An arginine juts from a helix on this NUDIX hydrolase domain-like protein from Mucorales, offering a positive charge beside a stretch of strands and loops. That surface was the site for a nanobody, which was changed a few residues at a time, with each mutant compared against the best so far, the working design. All the structures and outcomes here came from computation, and none was checked at the bench.

The target sequence: EYGLTAREGRANNTVDENGIRQVAGCLPIDPINHRFLLITSTSDKNVWVIPKGGWEQDETVRQAAMRETWEEAGVKGPLTRHIGTFVEKAREGGIRAHHWIYEMEIREVAQRFPEEHKRERRW

The starting nanobody: QVQLVESGGGLVQSGDSLRLSCTASGRSLSTLIMGWYRQAPGKRRELVADINPGGNTYYADSVKGRFTISRDNTKDTVYLQMNSLKPEDTAVYYCNAVSPSLRREYWGKGTQVTVSS

Co-folded model of the target and the binder:
């Protein structure tokens, strides 16, 4: 069950055995019209990204992917597959985060959602 | 390489229970994220439940309160207990594993569950 308030903070974020932050997100797809949904980056409105954010300790990675997609993009639906787990590297070397990306079949598109004031949505 | 073998499917009546099992070989379950997906005829595959190495679980809204996922790492087996089955639960159920360290995903061949009214 999803509300209109985003969950807060990195204090509850999952890290792996090496302390590397774990991030989860979705590529939300519209299989009928063969398109996918992107949102604006909060740091650069000209950059379009998939919804994603920190995987919190009280949820599974797939729950985190769905929650972040709801909070940032206002869409819901079942996950259909794991697209991959990708490494985000720091410029100087080392690993900043692992990104768990799932495919979501969109079943609902809400008019109101937690980050609606920070994000634009684009097909 | 991880191989997943499902068992426990079959034909049951509405309201009955079934327990699916999925046994992993080739790698210990203890580090894997395990889940169950299902695919009904003419529909896309969808996540039903998953469980992290630490035991946290997720359930699709359509099965909450009726299905329970659990793991037994000593047997390298994950279970899906399905109670109060409905005809809408009819599908091929697939076991799924995700290895964080290998960044890979593995699938079983599936087991058929058919719920008659």
């Amino acid at each position: 069950e999803y509300g209109l308030t985003a969950r807060e903070g990195r204090a509850n974020n999952t890290v792996d055995e090496n302390g590397i932050r774990q991030v989860a997100g979705c590529l939300p797809i519209d299989p009928i019209n063969h398109r996918f949904l992107l949102i604006t980056s909060t740091s650069d409105k000209n950059v379009w990204v998939i919804p994603k954010g920190g995987w919190e300790q009280d949820e599974t990675v797939r729950q985190a992917a769905m929650r972040e997609t709801w909070e940032e993009a206002g869409v819901k639906g079942p996950l259909t597959r794991h697209i991959g787990t990708f490494v985000e590297k720091a410029r100087e070397g080392g690993i900043r985060a692992h990104h768990w990306i799932y495919e979501m079949e969109i079943r609902e598109v809400a008019q109101r959602f937690p980050e609606e004031h920070k994000r634009e949505r684009r097909w | 390489q991880v191989q997943l073998v499902e068992s426990g499917g079959g034909l049951v009546q509405s309201g009955d229970s079934l327990r699916l099992s999925c046994t992993a070989s080739g790698r210990s379950l203890s580090t894997l994220i395990m889940g169950w997906y299902r695919q009904a005829p003419g529909k896309r595959r969808e996540l039903v439940a998953d469980i992290n190495p630490g035991g946290n679980t997720y359930y699709a809204d359509s099965v909450k309160g009726r299905f329970t996922i659990s793991r037994d790492n000593t047997k390298d087996t994950v279970y899906l207990q399905m109670n109060s089955l409905k005809p809408e639960d009819t599908a091929v159920y697939y076991c799924n594993a995700v290895s964080p360290s290998l960044r890979r995903e593995y699938w079983g061949k599936g087991t058929q569950v058919t719920v008659s009214s």

Numbering runs straight along each chain and follows no antibody scheme. The arginine is the target's Arg62. At the start it formed a salt bridge with the binder's Asp50 and a hydrogen bond with the binder's Asn96. Every change below is in the binder.

The first mutant had aspartate in place of Tyr58, alanine in place of Pro100 and phenylalanine in place of Arg103. The short version: likely worse binding. The original residues had rested against the target's Gln63 and Met66, Trp100, and Thr85, respectively. The mutant had no reliable pose, so the loss could not be traced.

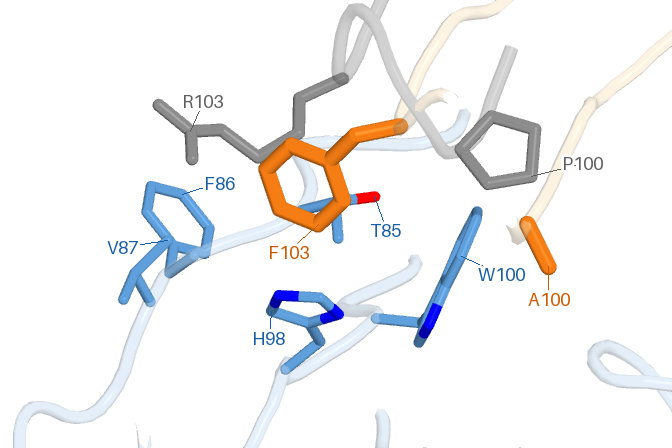
Phenylalanine at 103 and alanine at 100 near the target's Thr85, His98 and Trp100, with old side chains gray, new ones orange and target residues blue. Throughout, dashed lines are the polar contacts of just the one model drawn; a bond that most other predictions lack is treated as absent in the text.

With phenylalanine in place of Tyr58 and lysine in place of Glu105, predicted binding went down. Glu105 had hydrogen-bonded to the backbone of the target's His82, and lysine reversed its charge, while phenylalanine removed only a hydroxyl. No dependable complex emerged to show which mattered.

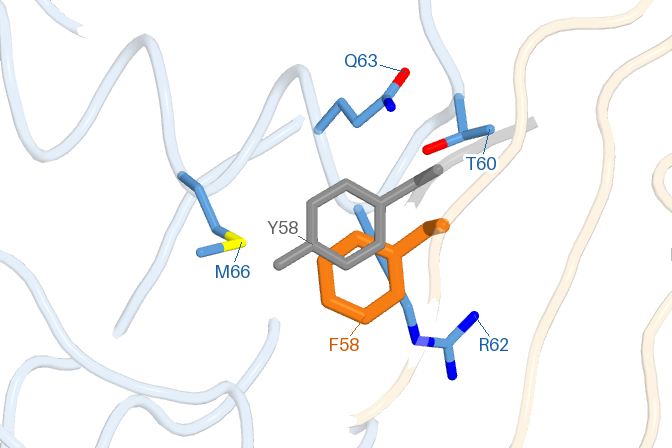
Phenylalanine at 58 beside the target's Gln63 and Met66.

Carrying tryptophan in place of Tyr58 and glycine in place of Arg103, the binder improved in predicted binding. Tryptophan lay against the target's Gln63 and Met66 as tyrosine had, perhaps covering them better with its broader ring. Glycine exchanged side-chain contact with the target's Thr85 for a backbone hydrogen bond to it. Both changes entered the working design.

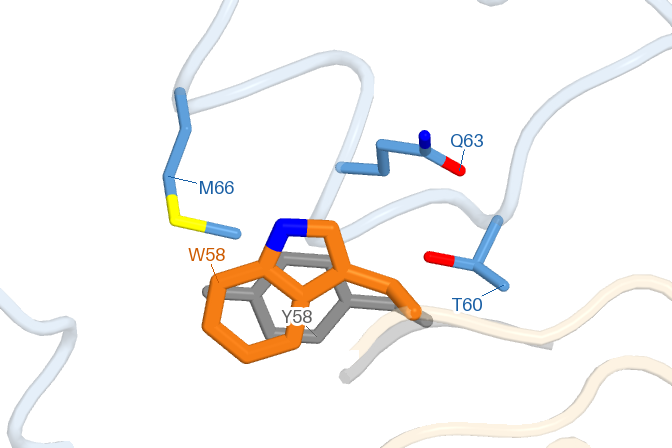
Tryptophan at 58 with the target's Thr60, Gln63 and Met66.

When leucine went in place of Asn52 and threonine in place of Glu105, predicted affinity fell sharply. Asn52 had only grazed the target's Glu59 and Thr60, and Glu105 had leaned on its His82. Those modest contacts did not explain the drop, and the mutant could not be placed with confidence.

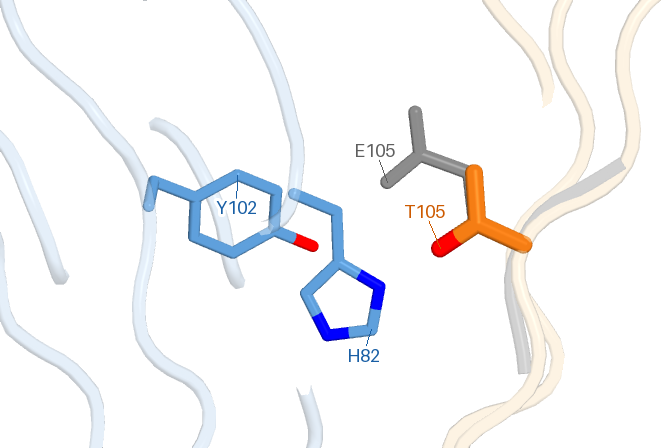
Threonine at 105, laid onto the earlier pose near the target's His82 and Tyr102.

For glutamate in place of Gly35, the verdict was likely much worse binding. An acid near the target's Arg62 might sound attractive, but glycine already brushed that arginine with no side chain at all. There was probably no room for one, though no trustworthy pose confirmed this.

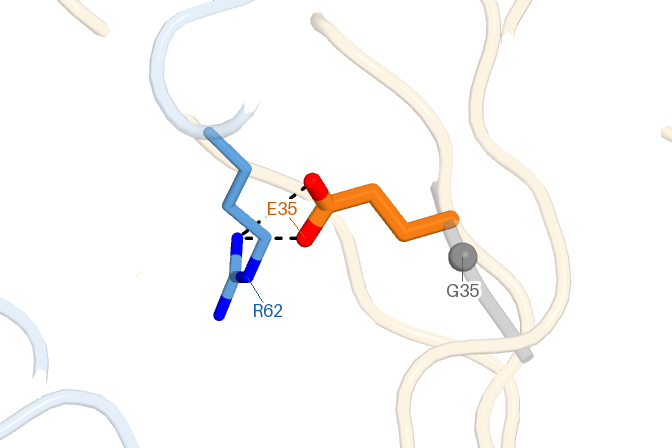
Glutamate at 35 near the target's Arg62.

With alanine in place of Ser101 and arginine in place of Gly103, predicted binding went up. Position 101 had no consistent contact either way. The restored arginine stretched across the target's Thr85, His98 and Trp100, so its long side chain seemed the likelier contributor. Both changes were kept.

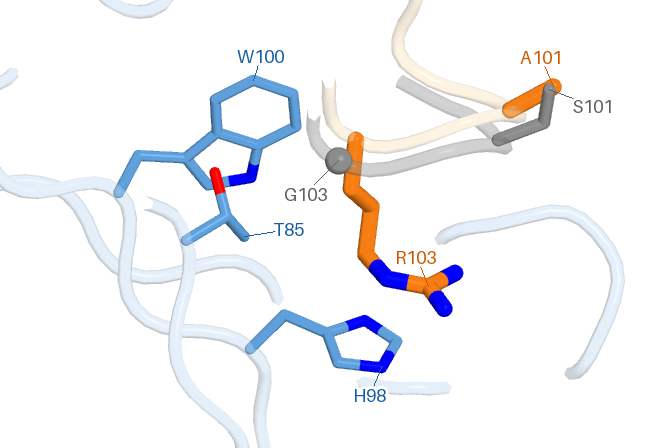
Arginine at 103 and alanine at 101 with the target's Thr85, His98 and Trp100.

A binder with histidine in place of Ile33, serine in place of Asn52 and glutamine in place of Glu105 was predicted to bind less well. Histidine kept isoleucine's contacts with the target's Trp55 and Thr60, and serine remained marginal. By now Glu105 had settled into a salt bridge with the target's Arg62 and a hydrogen bond to its Tyr102. Neutral glutamine lost both, a plausible cost despite its hydrogen bond to the target's His82.

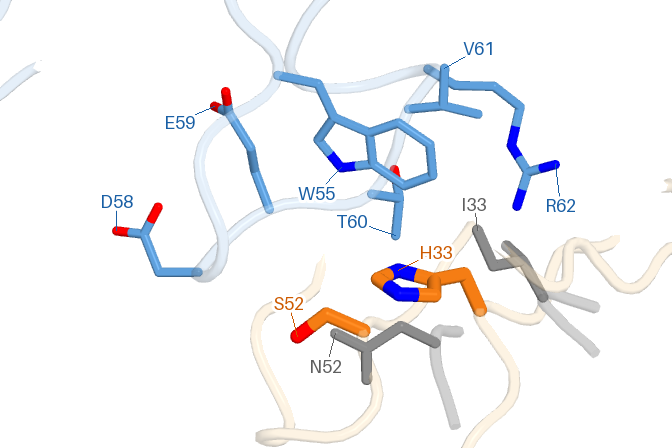
Histidine at 33 and serine at 52 near the target's Trp55, Glu59 and Thr60.

Putting in isoleucine in place of Pro53, tyrosine in place of Trp58 and proline in place of Ala101 lowered predicted affinity steeply. Only Trp58 had made steady contact, with the target's Gln63 and Met66. Removing one proline and adding another could also have reshaped the binding loops, but no credible pose was found.

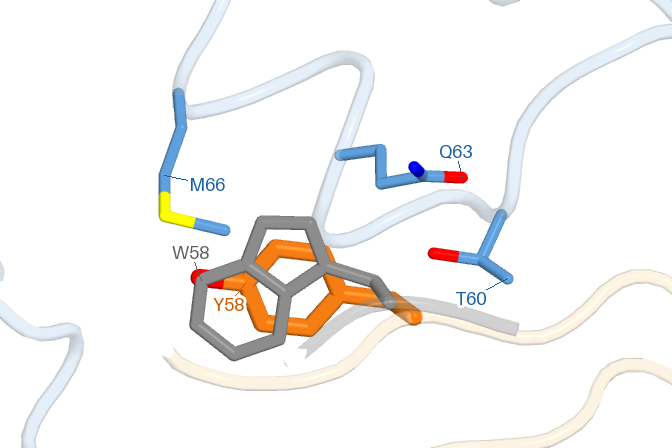
Tyrosine at 58 beside the target's Gln63 and Met66.

Threonine in place of Glu105, this time alone, meant likely worse binding. It still touched the target's His82 but lost the salt bridge to Arg62 and the hydrogen bond to Tyr102. This isolated the value of the glutamate, whose reach and charge apparently suited those partners.

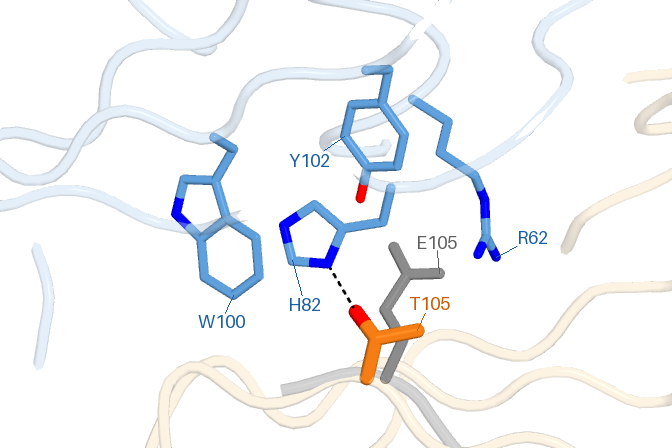
Threonine at 105 with the target's Arg62, His82 and Tyr102.

With arginine in place of Asp50, valine in place of Ile51 and glutamine in place of Asn52, predicted binding dropped a long way. Asp50 had hydrogen-bonded to the target's Thr60 and paired with its Arg62, whereas the other two hardly met the target. Repulsion between arginines was the natural suspect, although the mutant gave no firm pose.

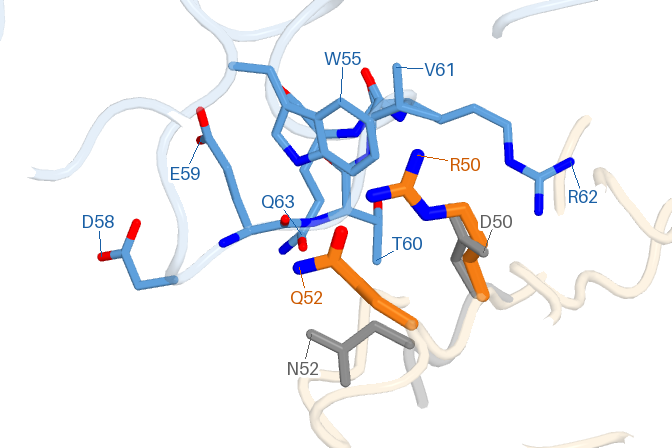
Arginine at 50 and glutamine at 52, laid onto the earlier pose near the target's Thr60 and Arg62.

Carrying serine in place of Ile33, alanine in place of Met34 and phenylalanine in place of Trp58, the binder was impaired in predicted binding. Small, polar serine lost hold of the target's Trp55 and Thr60. Phenylalanine still met the target's Gln63 and Met66, with a smaller ring. Position 34 stayed peripheral, though shortening a residue that usually faces a nanobody's core may also have hurt.

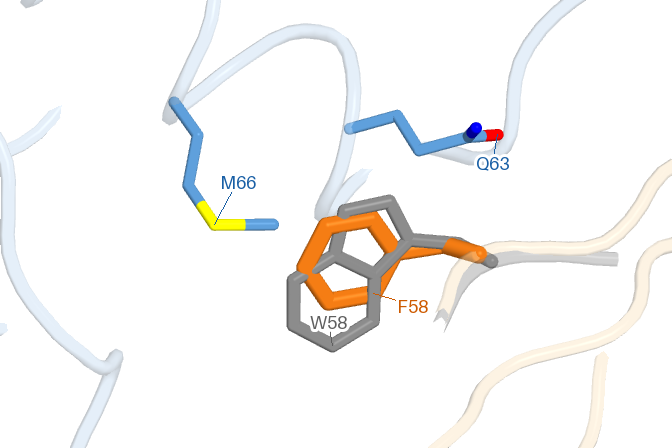
Phenylalanine at 58 with the target's Gln63 and Met66.

When valine went in place of Ile33, leucine in place of Ser99 and serine in place of Leu102, predicted affinity rose. Valine preserved the contacts with the target's Trp55 and Thr60, position 99 still just skimmed its Trp100, and 102 stayed clear. Elsewhere, the binder's Asn52, Asn56 and Val98 came up against the target's Thr60, Asp58 and Val61, respectively, hinting at a closer fit. All three changes were carried forward.

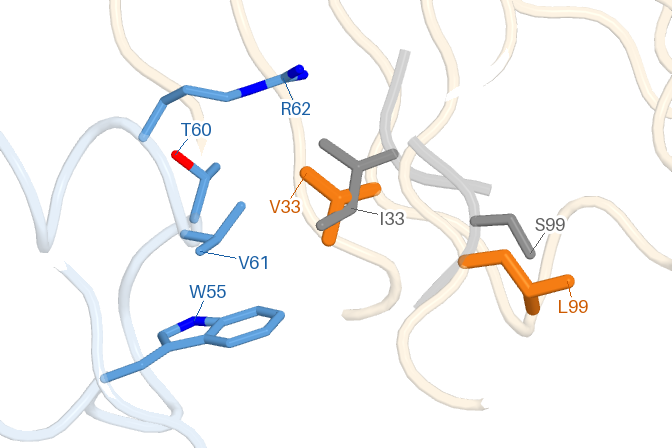
Valine at 33 and leucine at 99, with the target's Trp55, Thr60 and Val61.

The outlook for glycine in place of Asp50, arginine in place of Asn56 and isoleucine in place of Pro100 was likely much worse binding. Glycine removed an acidic partner of the target's Arg62, while the other changes altered residues lying against its Asp58 and Trp55. Without a convincing pose, their effects could not be separated.

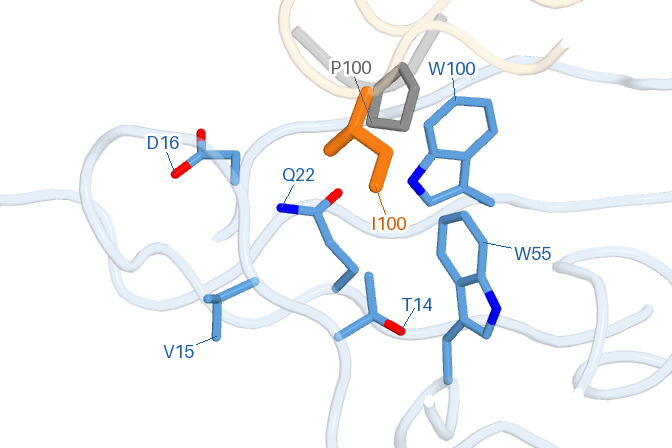
Isoleucine at 100 near the target's Asp16, Gln22 and Trp55.

With isoleucine in place of Val33 and tyrosine in place of Glu105, predicted binding went far down. No reliable pose emerged. Earlier working designs had accommodated isoleucine, so suspicion fell on the bulky, uncharged tyrosine, which could not replace the salt bridge to the target's Arg62.

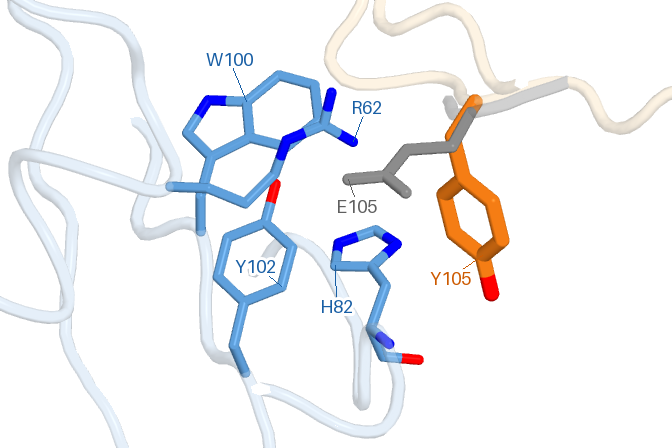
Tyrosine at 105, laid onto the earlier pose near the target's Arg62, His82 and Tyr102.

Given alanine in place of Val33 and tyrosine in place of Gly35, the binder was severely impaired in predicted binding. Alanine offered less surface to the target's Trp55 and Thr60, and tyrosine put a large ring next to its Arg62. The pose was uncertain, but crowding at 35 would also fit the earlier glutamate result.

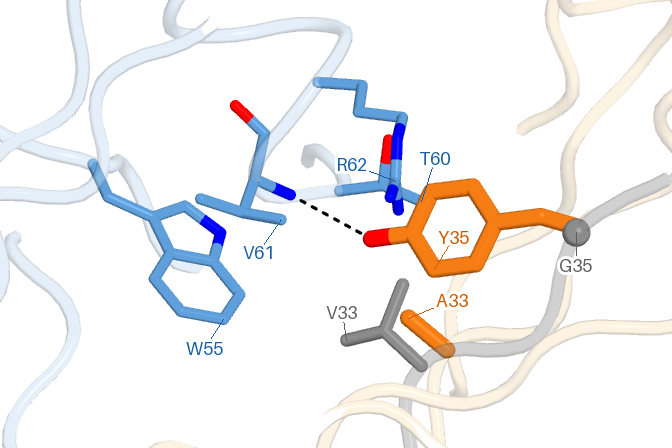
Alanine at 33 and tyrosine at 35 near the target's Trp55, Thr60 and Arg62.

When isoleucine alone went in place of Pro100, predicted affinity rose. Proline had touched the target's Trp55. Isoleucine kept that contact and also reached its Asp16 and Gln22, suggesting that the branched side chain filled spare space, although the binder's Ala101 slipped off the target's Glu17. The change was kept. It also implied that the earlier loss involving this isoleucine came from the changes at 50 or 56.

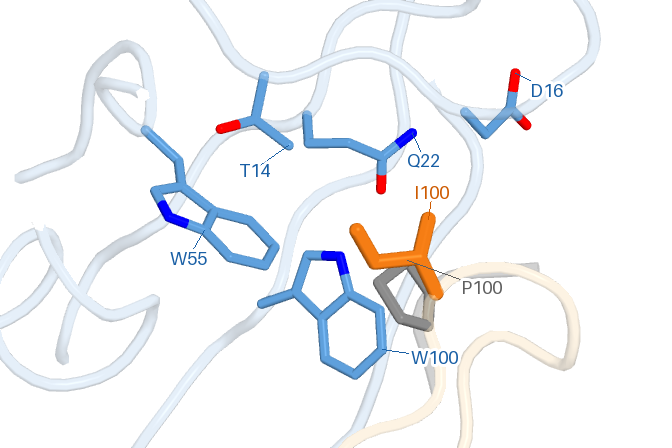
Isoleucine at 100 with the target's Asp16, Gln22 and Trp55.

Leucine in place of Val33 and tyrosine in place of Ile100 added up to likely much worse binding. Leucine left the target's Trp55 for Arg62, while tyrosine traded the target's Asp16 and Gln22 for Trp100. The binder's Val98 lost the target's Val61, and its Arg103 lost a backbone hydrogen bond to Thr85. The larger side chains may have pushed the interface out of register.

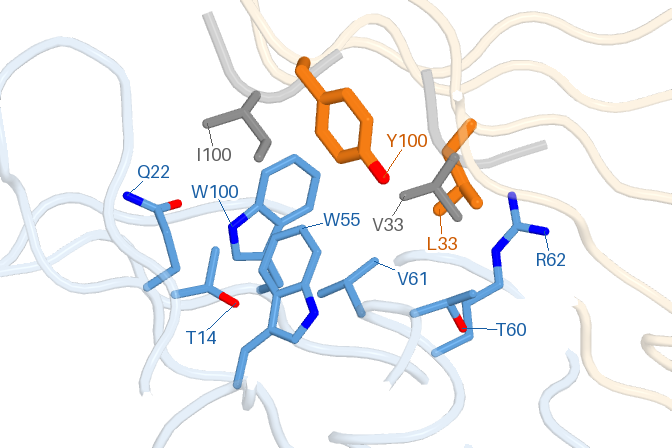
Tyrosine at 100 and leucine at 33 with the target's Trp55, Arg62 and Trp100.

With serine in place of Arg103 and asparagine in place of Glu105, predicted binding fell heavily. The long, charged originals had reached the target's Thr85 and His98, and its Arg62, His82 and Tyr102, respectively. The short, neutral replacements probably could not span those gaps, though their pose was unresolved.

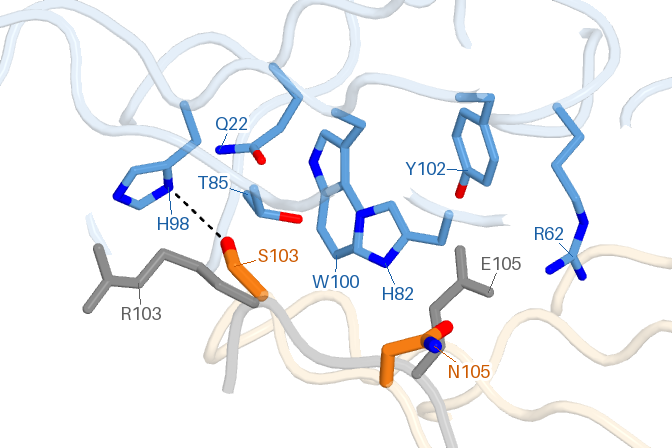
Serine at 103 and asparagine at 105 near the target's Arg62, His82 and Thr85.

Carrying glutamate in place of Val98 and serine in place of Leu99, the binder was predicted to bind far less well. Glutamate gained a salt bridge to the target's Arg62 and a hydrogen bond to Tyr102, but gave up valine's contact with Val61. Position 99 stayed marginal, while the binder's Val33, Ile100 and Arg103 each lost an interaction. Burying a charge on a nonpolar patch may have cost more than the new bonds repaid.

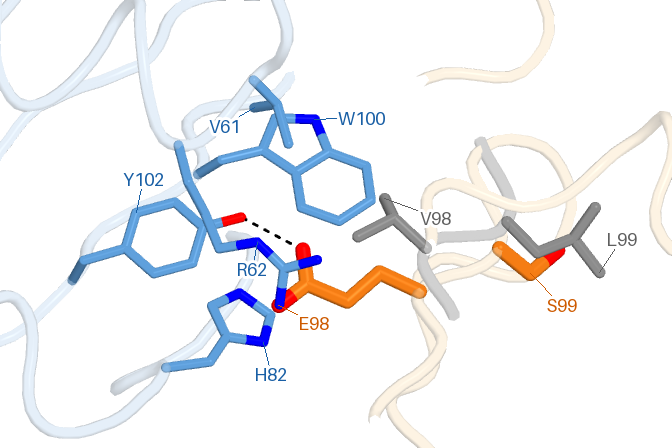
Glutamate at 98 and serine at 99 with the target's Val61, Arg62 and Tyr102.

The best design overall was the one that took isoleucine alone at 100, and it was predicted to bind far better than the start. It differed by Val33, Trp58, Leu99, Ile100, Ala101 and Ser102.

Its sequence: QVQLVESGGGLVQSGDSLRLSCTASGRSLSTLVMGWYRQAPGKRRELVADINPGGNTWYADSVKGRFTISRDNTKDTVYLQMNSLKPEDTAVYYCNAVLIASRREYWGKGTQVTVSS

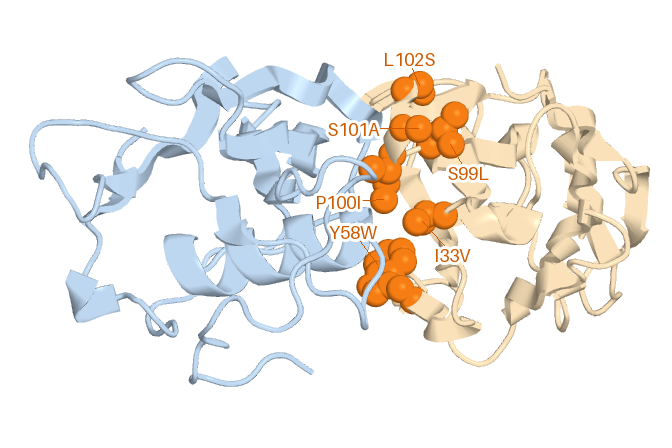
The final complex, target pale blue and binder pale orange, with side chains that differ from the start as orange spheres.

The predictions favored a binder that met the target's Arg62 with acids at 50 and 105 and left glycine at 35. Around that center, they favored compact nonpolar side chains: valine at 33 against the target's Trp55 and Thr60, valine at 98 against its Val61 and Trp100, and isoleucine at 100 toward its Asp16, Gln22 and Trp55. Tryptophan at 58 covered the target's Gln63 and Met66, and arginine at 103 lay along its Thr85 and His98. The binder's Arg44, Leu47 and Asn96, never varied, added salt bridges and hydrogen bonds.

Single changes supported Gly35, Ile100 and Glu105 directly, while the other preferences were inferred from combinations. The predictions argued against removing either acid, filling the space at 35, putting leucine at 33 together with tyrosine at 100, or trading the nonpolar contact at 98 for another salt bridge.